Client: The target is a bacterial antibiotic biosynthesis monooxygenase.

Target sequence: MDVVVRTYSGKGSKELFSLLEERKAEIEKLLRSTKGFVSYTLARSSESDGGLSMTVCQDKAGIDESVSMARDWIAKNAAHIGVDAPKVSLGKIIIHATNN

Starting minibinder: SRLVRLFEELIRKLRKVNPEYARQLAEIKRDYERVAGGGGKADVAELRRVKAKFDKLFDAVMAAAQSSKALSQLYGLFAAILAEISSAIERNA

Modelled complex:
């Protein structure tokens, strides 16, 4: 399993996360359609106006698809915000534990 | 057109930060103008090839933006251009 964390801060991040919260059902539907989808978490930062997303897929191909989908979604729906680029962290999962 | 104005603005800003990225974007702008400059409906396959070139450059810039605030601040302009190219594909599909 692979993970990507996208951390948004700086210009436009507060407005972006307000829009993502408003459109959360659409975002969930899009991410569930990615190849090998396992989980998605979207959270506001406790320390800044931005936040982060964490996507887990069965392999890197699903992660790459999820990154492309996020980029395309922002272009279509949020280009007017002018958000700064997120910090992107990729990894292979060692532990993925849930309460189910 | 709005897309041509966005290309020109981003090329100007990129030139100050990374002239190689600016040159690549100028080539993509010329490719777009060739495909979209004819009368009538633009060839969708050619528009998709222009988008693929743009996507590759955008991915490279995103990677470089991890260590460059100047590039990170240009993300919004890249996203706006992507939106306009994608809209052109939809109109001609």
């Amino acid at each position: 399993m692979d993970v990507v964390v996208r951390t948004y801060s700086g210009k436009g991040s507060k407005e972006l996360f307000s829009l993502l919260e408003e459109r959360k059902a659409e975002i969930e539907k899009l991410l569930r359609s990615t190849k090998g989808f396992v989980s998605y978490t979207l959270a506001r930062s406790s320390e800044s106006d931005g936040g982060l997303s964490m996507t887990v897929c069965q392999d890197k191909a699903g992660i790459d698809e999820s990154v492309s989908m996020a980029r395309d979604w922002i272009a279509k729906n949020a280009a007017h915000i002018g958000v700064d680029a997120p910090k992107v962290s990729l990894g292979k999962i060692i532990i993925h534990a849930t309460n189910n | 057109s709005r897309l041509v104005r966005l290309f020109e603005e981003l090329i100007r800003k990129l030139r100050k930060v990374n002239p190689e990225y600016a040159r690549q974007l100028a080539e993509i702008k010329r490719d777009y103008e060739r495909v979209a400059g004819g009368g009538g409906k633009a060839d969708v396959a050619e528009l998709r090839r222009v988008k693929a070139k743009f996507d590759k450059l955008f991915d490279a810039v995103m990677a470089a933006a991890q260590s460059s605030k100047a590039l990170s601040q240009l993300y919004g302009l890249f996203a706006a251009i992507l939106a306009e190219i994608s809209s052109a594909i939809e109109r001609n599909a």

Consultant: All structures and binding outcomes here come from computation, not from measurement.

Client: What does A83→G do, in the binder's fourth helix?

Consultant: It is predicted to strengthen binding. The alanine's methyl group rests against target A75, a helix residue that glycine only grazes. Removing it may let the two helices settle together more comfortably. This variant becomes the current lead.

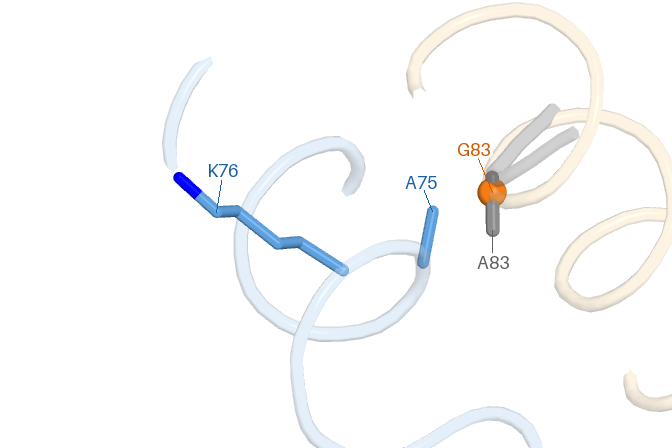
A83→G near target A75 and K76, with the old side chain in gray, the new one in orange and target residues in blue. These views use one predicted model apiece and draw its polar contacts as dashes; the text goes by what most predictions agree on, which may be fewer bonds.

Client: And S86→M, about a turn further along?

Consultant: That swap is predicted to strengthen binding greatly. Serine makes no lasting contact, whereas the longer methionine lies against target D72. Binder K51 also gains a salt bridge to that aspartate, and binder D55 gains contact with target R71. Methionine probably fills a gap and steadies its surroundings. It joins G83 in the current lead.

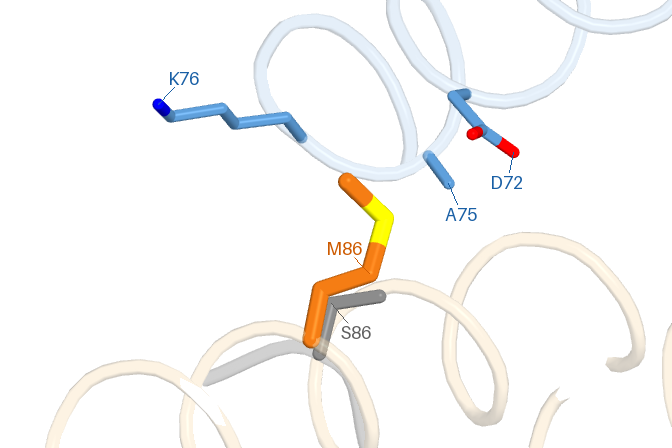
S86→M beside target D72, A75 and K76.

Client: How does Q73→S fare, earlier in that helix?

Consultant: Predicted binding stays about the same. Glutamine and serine both only brush target D84, and a new contact between binder A79 and target A79 brings no evident benefit. The current lead keeps Q73.

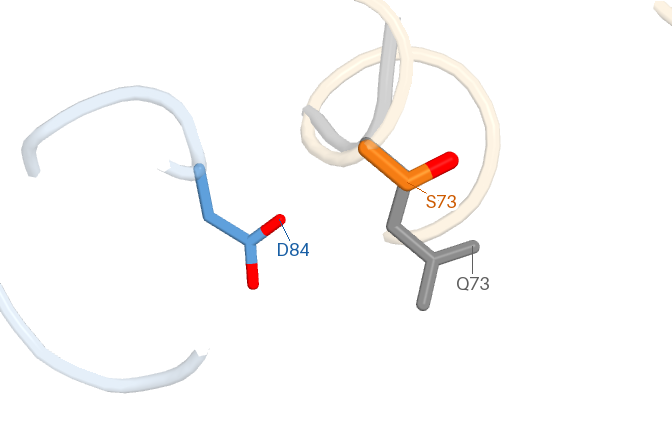
Q73→S with target D84.

Client: What about M86→T?

Consultant: This is predicted to weaken binding sharply. Threonine loses methionine's contact with target D72, and the salt bridge from binder K51 to that residue goes too. Like serine, it seems too short to span the gap, so M86 stays.

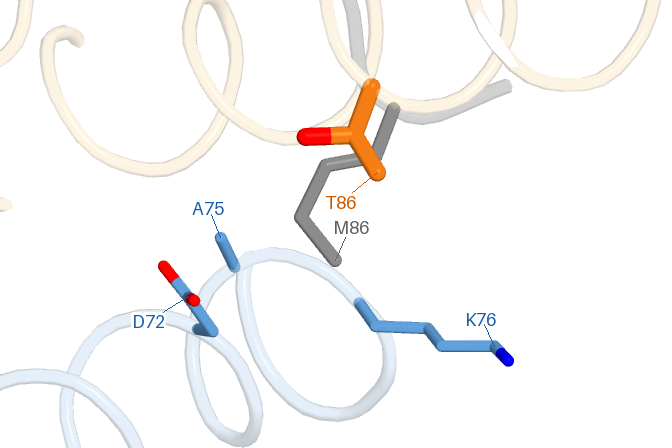
M86→T beside target D72, A75 and K76.

Client: What happens with L82→S, also in the fourth helix?

Consultant: Binding is predicted to weaken greatly. Leucine nestles against target R71 and A75, while serine merely skims the alanine. Binder Y75 also loses contact with target P86. A small polar group probably cannot replace leucine's nonpolar bulk against this helix, and L82 is retained.

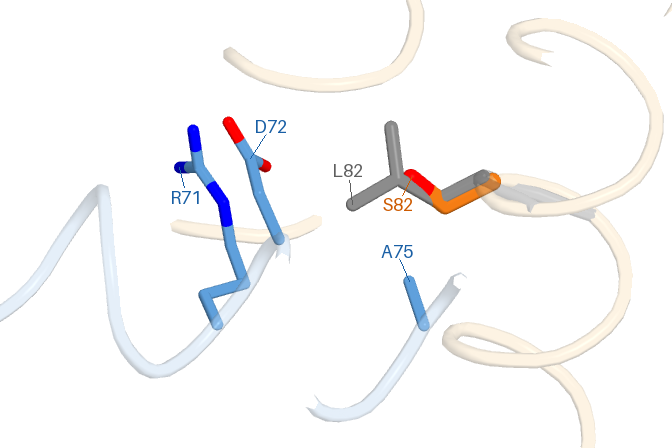
L82→S with target R71, D72 and A75.

Client: And Q66→I, in the binder's third helix?

Consultant: The swap is predicted to weaken binding severely. Glutamine hydrogen-bonds to the backbone of target P86 and V88 and lies along the strand residues K87 and V88. Isoleucine's side chain cannot form such bonds, and it keeps none of these contacts. Binder S72 gains contact with target D84 but loses its backbone-to-backbone bond with target A85, and binder Y75 parts from target V83. The amide appears to anchor this whole region, so Q66 remains.

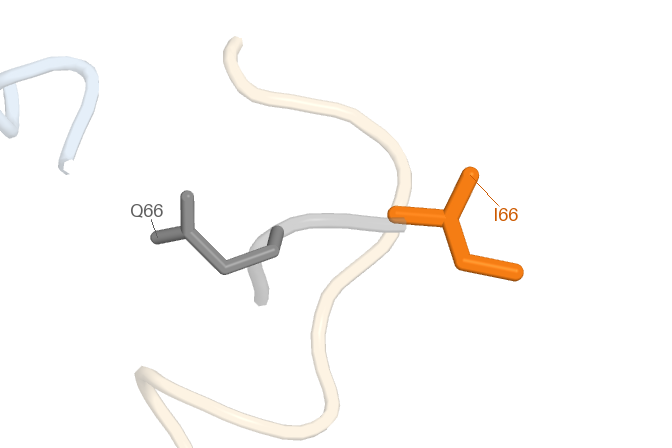
Q66→I with the old binder laid onto the new pose and no target residue close enough to draw.

Client: What does Y75→F do in the fourth helix?

Consultant: It is predicted to leave binding essentially unchanged. Both rings cover the target loop from V83 through P86, and phenylalanine also reaches target I74. That suggests the ring matters more than the hydroxyl. The current lead keeps tyrosine.

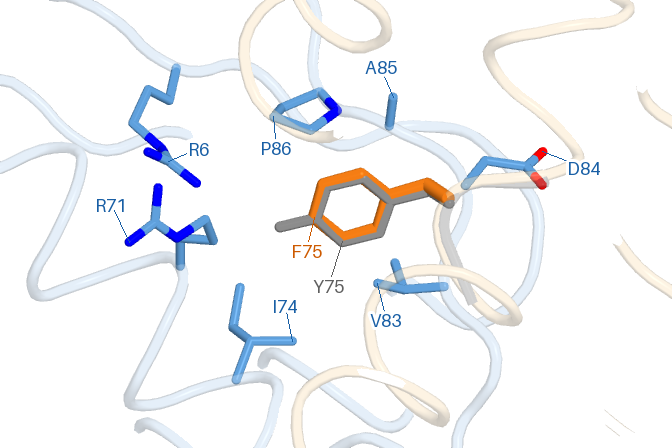
Y75→F among target R6, R71, I74 and V83 through P86.

Client: Suppose a trial combines S72→F + Y75→W in that helix?

Consultant: Together they are predicted to weaken binding. Binder F72 leans on target D84 and A85 and keeps the backbone-to-backbone bond, but loses serine's side-chain hydrogen bond to the backbone of target A85. Binder W75 gains target I74 and gives up target D84. The missing bond or the extra bulk could be responsible, and this trial cannot separate the swaps. Neither is kept.

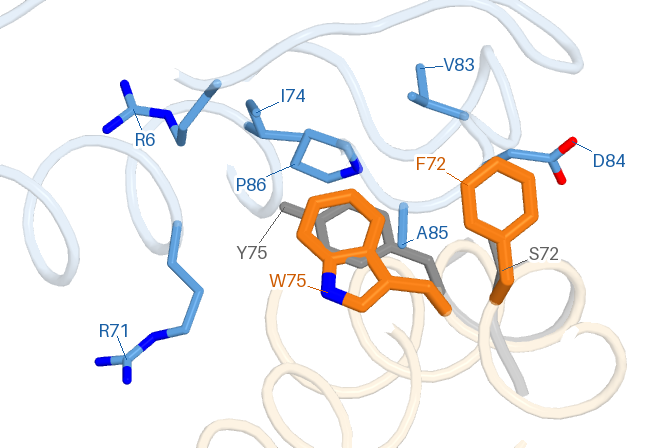
S72→F + Y75→W among target R6, R71, I74 and V83 through P86.

Client: How about Q73→R?

Consultant: No real change in binding is predicted. Arginine could in principle pair with the negative charge of target D84, but no salt bridge appears, and the contact stays as marginal as glutamine's. Q73 stays.

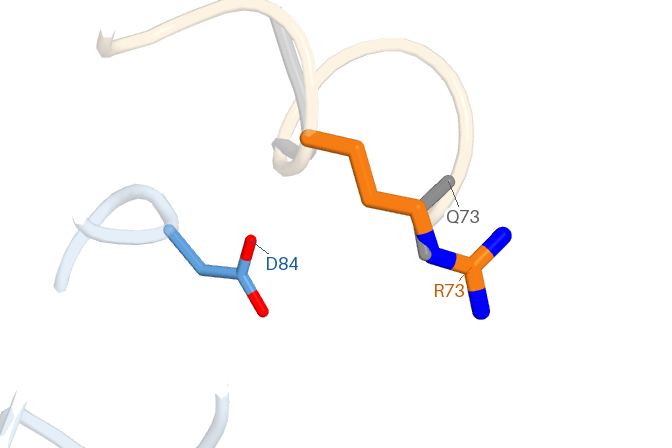
Q73→R with target D84.

Client: And F58→H, in the third helix?

Consultant: Binding is predicted to hold steady. Histidine sits against target R71 just as phenylalanine does, and binder A79 picks up contact with target A79. Either flat ring seems an adequate partner for the arginine. The current lead retains F58.

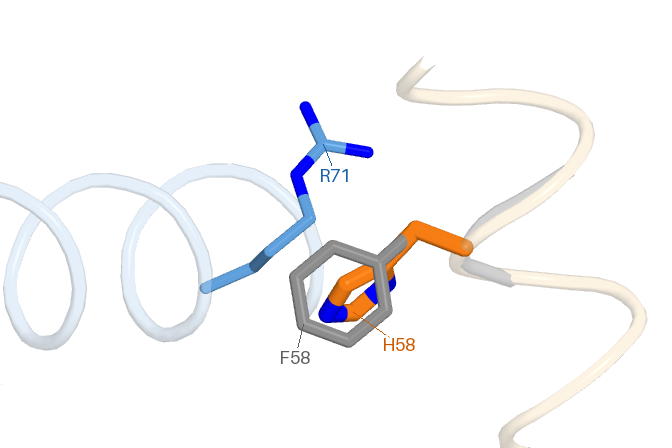
F58→H beside target R71.

Client: What comes of K41→R, in a binder loop?

Consultant: It makes little difference to predicted binding. The swap preserves the positive charge, and neither side chain engages the target consistently. It is not carried forward.

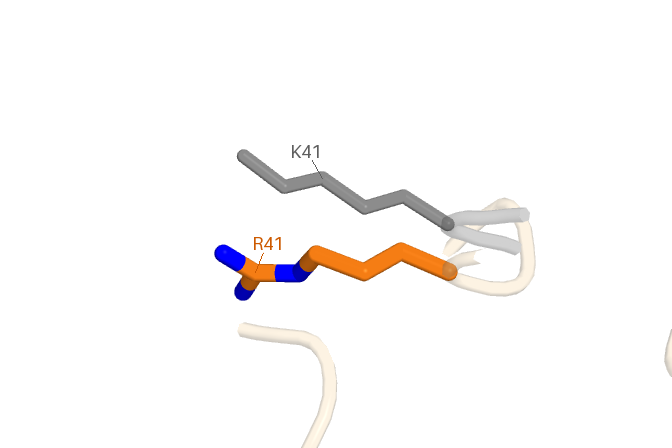
K41→R, with no target residue close enough to draw.

Client: And A26→S + K41→R, adding a swap in the second helix?

Consultant: The pair is predicted to leave binding much as it is. Neither position makes a persistent contact with the target before or after, which fits a neutral result. The current lead is unchanged.

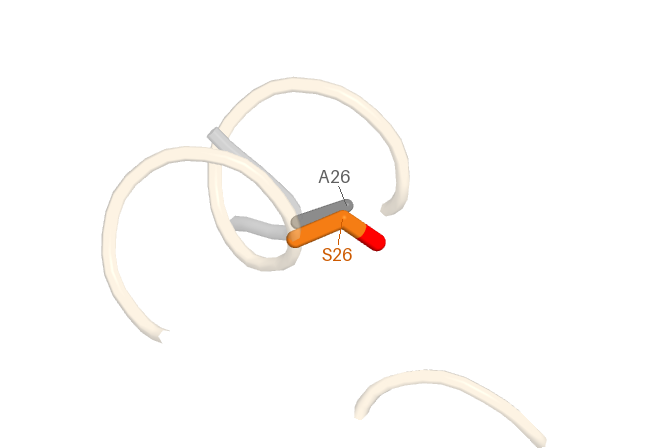
A26→S, with no target residue near enough to show.

Client: What does L82→V do?

Consultant: It is predicted to weaken binding by a wide margin. Valine still meets target A75 but no longer reaches target R71. Taken with the serine trial, this suggests that being nonpolar is not enough, and that leucine's length matters too. L82 stays.

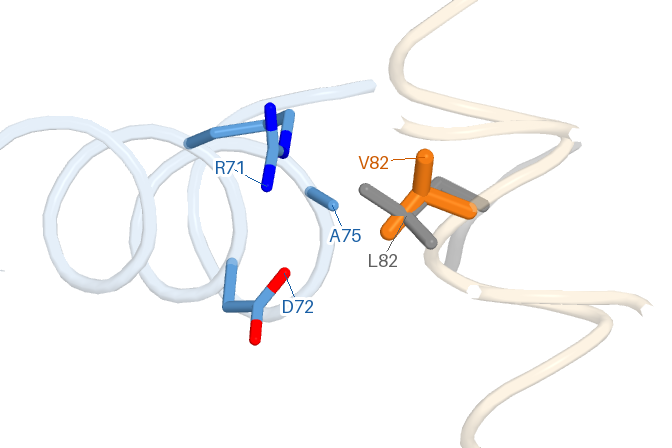
L82→V with target R71, D72 and A75.

Client: How does A79→W fare in the binder's fourth helix?

Consultant: Tryptophan there is predicted to weaken binding greatly. Alanine only grazes target I74, A75 and A79. Tryptophan presses on those residues plus target R71 and V83, and hydrogen-bonds to that valine's backbone. However, binder S72 loses its hydrogen bonds to target A85, and binder K51 moves away from the like charge of target R71. The large ring may shift the binder, gaining local contacts at the cost of more valuable ones. The alanine is retained.

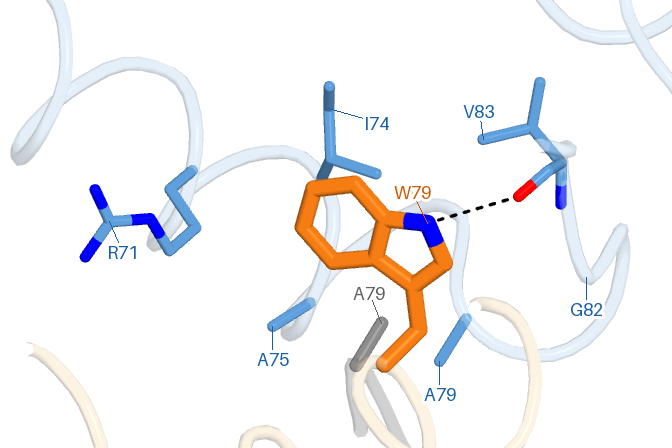
Binder A79→W among target R71, I74, A75, A79, G82 and V83.

Client: What about L3→A + I81→V, in the first and fourth helices?

Consultant: This combination is predicted to strengthen binding. Neither position has a stable contact with the target before or after, so the contacts do not explain it. Smaller side chains might adjust how the binder's own helices fit together, but neither swap can be credited alone. Both enter the current lead.

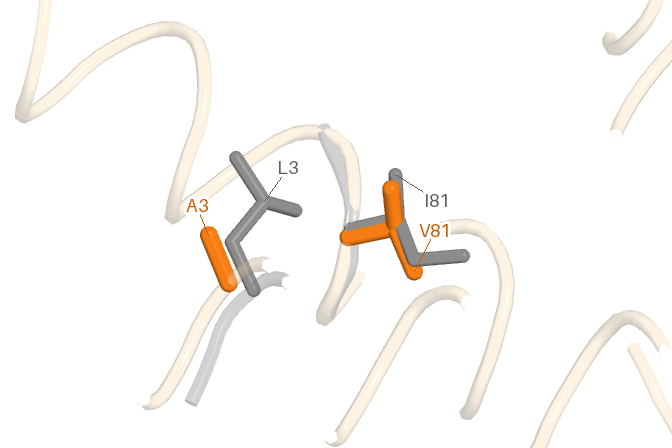
L3→A + I81→V, with no target residue close enough to draw.

Client: And K51→H, in the third helix?

Consultant: Binding is predicted to weaken. Lysine forms a salt bridge with target D72, despite lying near the positive target R71. The shorter, mostly uncharged histidine engages neither, and binder D55 no longer fits snugly against target R71. The bridge apparently outweighs the nearby repulsion, and K51 is kept.

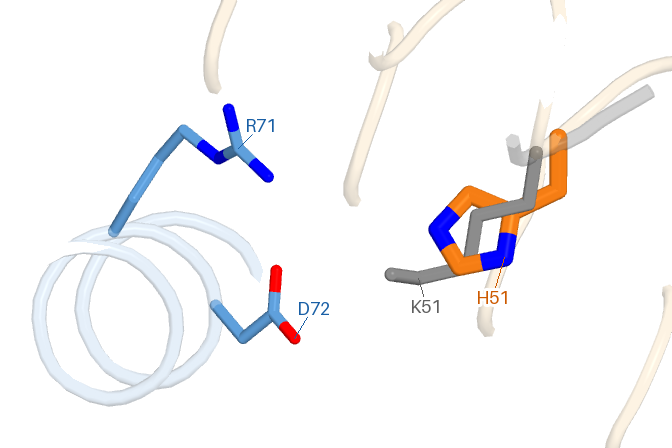
K51→H with target R71 and D72.

Client: What happens with binder F58→W + A79→I?

Consultant: These swaps are predicted to weaken binding substantially. Tryptophan keeps the ring contact with target R71, and isoleucine bears on target I74, A75 and A79, which alanine only skims. Meanwhile, binder D59 loses its salt bridge to target R71. Crowding at binder position 79 would fit the earlier tryptophan result, but either swap could be at fault. Neither is adopted.

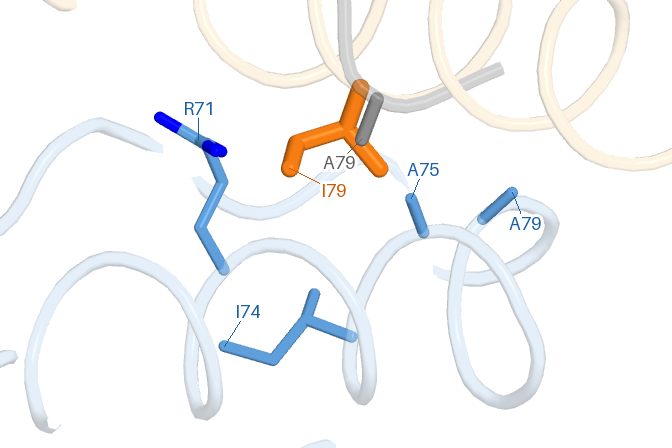
Binder A79→I among target R71, I74, A75 and A79.

Client: How does Q73→H compare?

Consultant: Predicted binding is about level with the current lead. Histidine makes a hydrogen bond to target D84, which glutamine hardly reaches. That bond may simply replace one with water, for little net gain. Q73 remains.

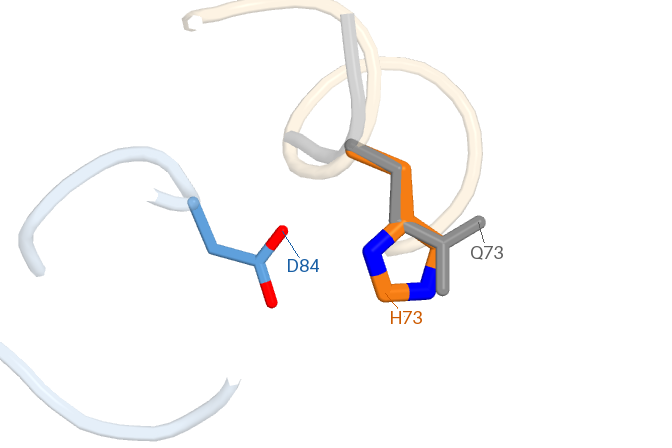
Q73→H with target D84.

Client: And Q73→N + G76→M, both in the fourth helix?

Consultant: That pair is predicted to weaken binding sharply. Asparagine, like glutamine, only brushes target D84. Methionine contacts target I74, A79, I81, G82 and V83, but glycine's backbone-to-backbone hydrogen bond with target V83 disappears. Since other swaps at binder position 73 are neutral, methionine blocking a close approach is the likelier cause, though no trial isolates it. Both are left out.

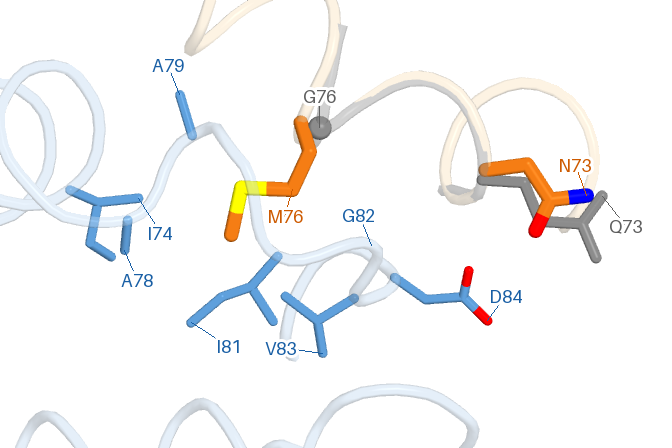
Q73→N + G76→M among target I74, A78, A79 and I81 through D84.

Client: Which design is best overall?

Consultant: The current lead, carrying L3→A + I81→V + A83→G + S86→M. It is predicted to bind far more strongly than the starting design, and its interface is modelled with confidence.

Final sequence: SRAVRLFEELIRKLRKVNPEYARQLAEIKRDYERVAGGGGKADVAELRRVKAKFDKLFDAVMAAAQSSKALSQLYGLFAAVLGEIMSAIERNA

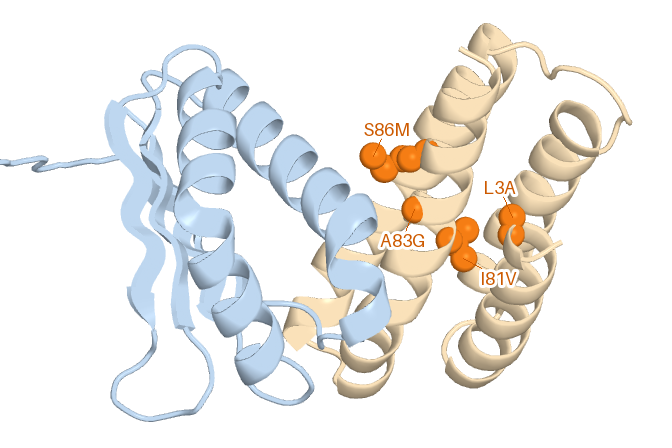
The whole final complex, with the target in pale blue, the binder in pale orange and side chains that differ from the start as orange spheres.

Client: So what does this target want from a binder?

Consultant: The predictions favor a binder whose third and fourth helices hold two neighboring regions. Against the target helix bearing R71, D72 and A75, they favor nonpolar side chains with enough reach, namely binder L82 and M86, beside a tiny G83. Complementary charges surround these: binder K51 pairs with target D72, and binder D55 and D59 with target R71. Binder E90 also pairs with target K76 in the final model, though no trial swaps these acidic binder residues. At binder position 58, either phenylalanine or histidine serves.

Along the target's loop and strand from V83 to V88, the predictions favor hydrogen bonds to the backbone, supplied by binder Q66, S72 and G76, with tyrosine or phenylalanine at binder position 75 covering the loop. Binder position 73 tolerates varied polar residues.

They disfavor shortening binder L82 or M86, making Q66 nonpolar, or giving up the K51 salt bridge. Bulk at binder position 79 is also best avoided, and probably at 72 and 76, where the evidence comes only from paired swaps. Added contacts tend to lower predicted binding here when they cost an existing hydrogen bond to the target's backbone.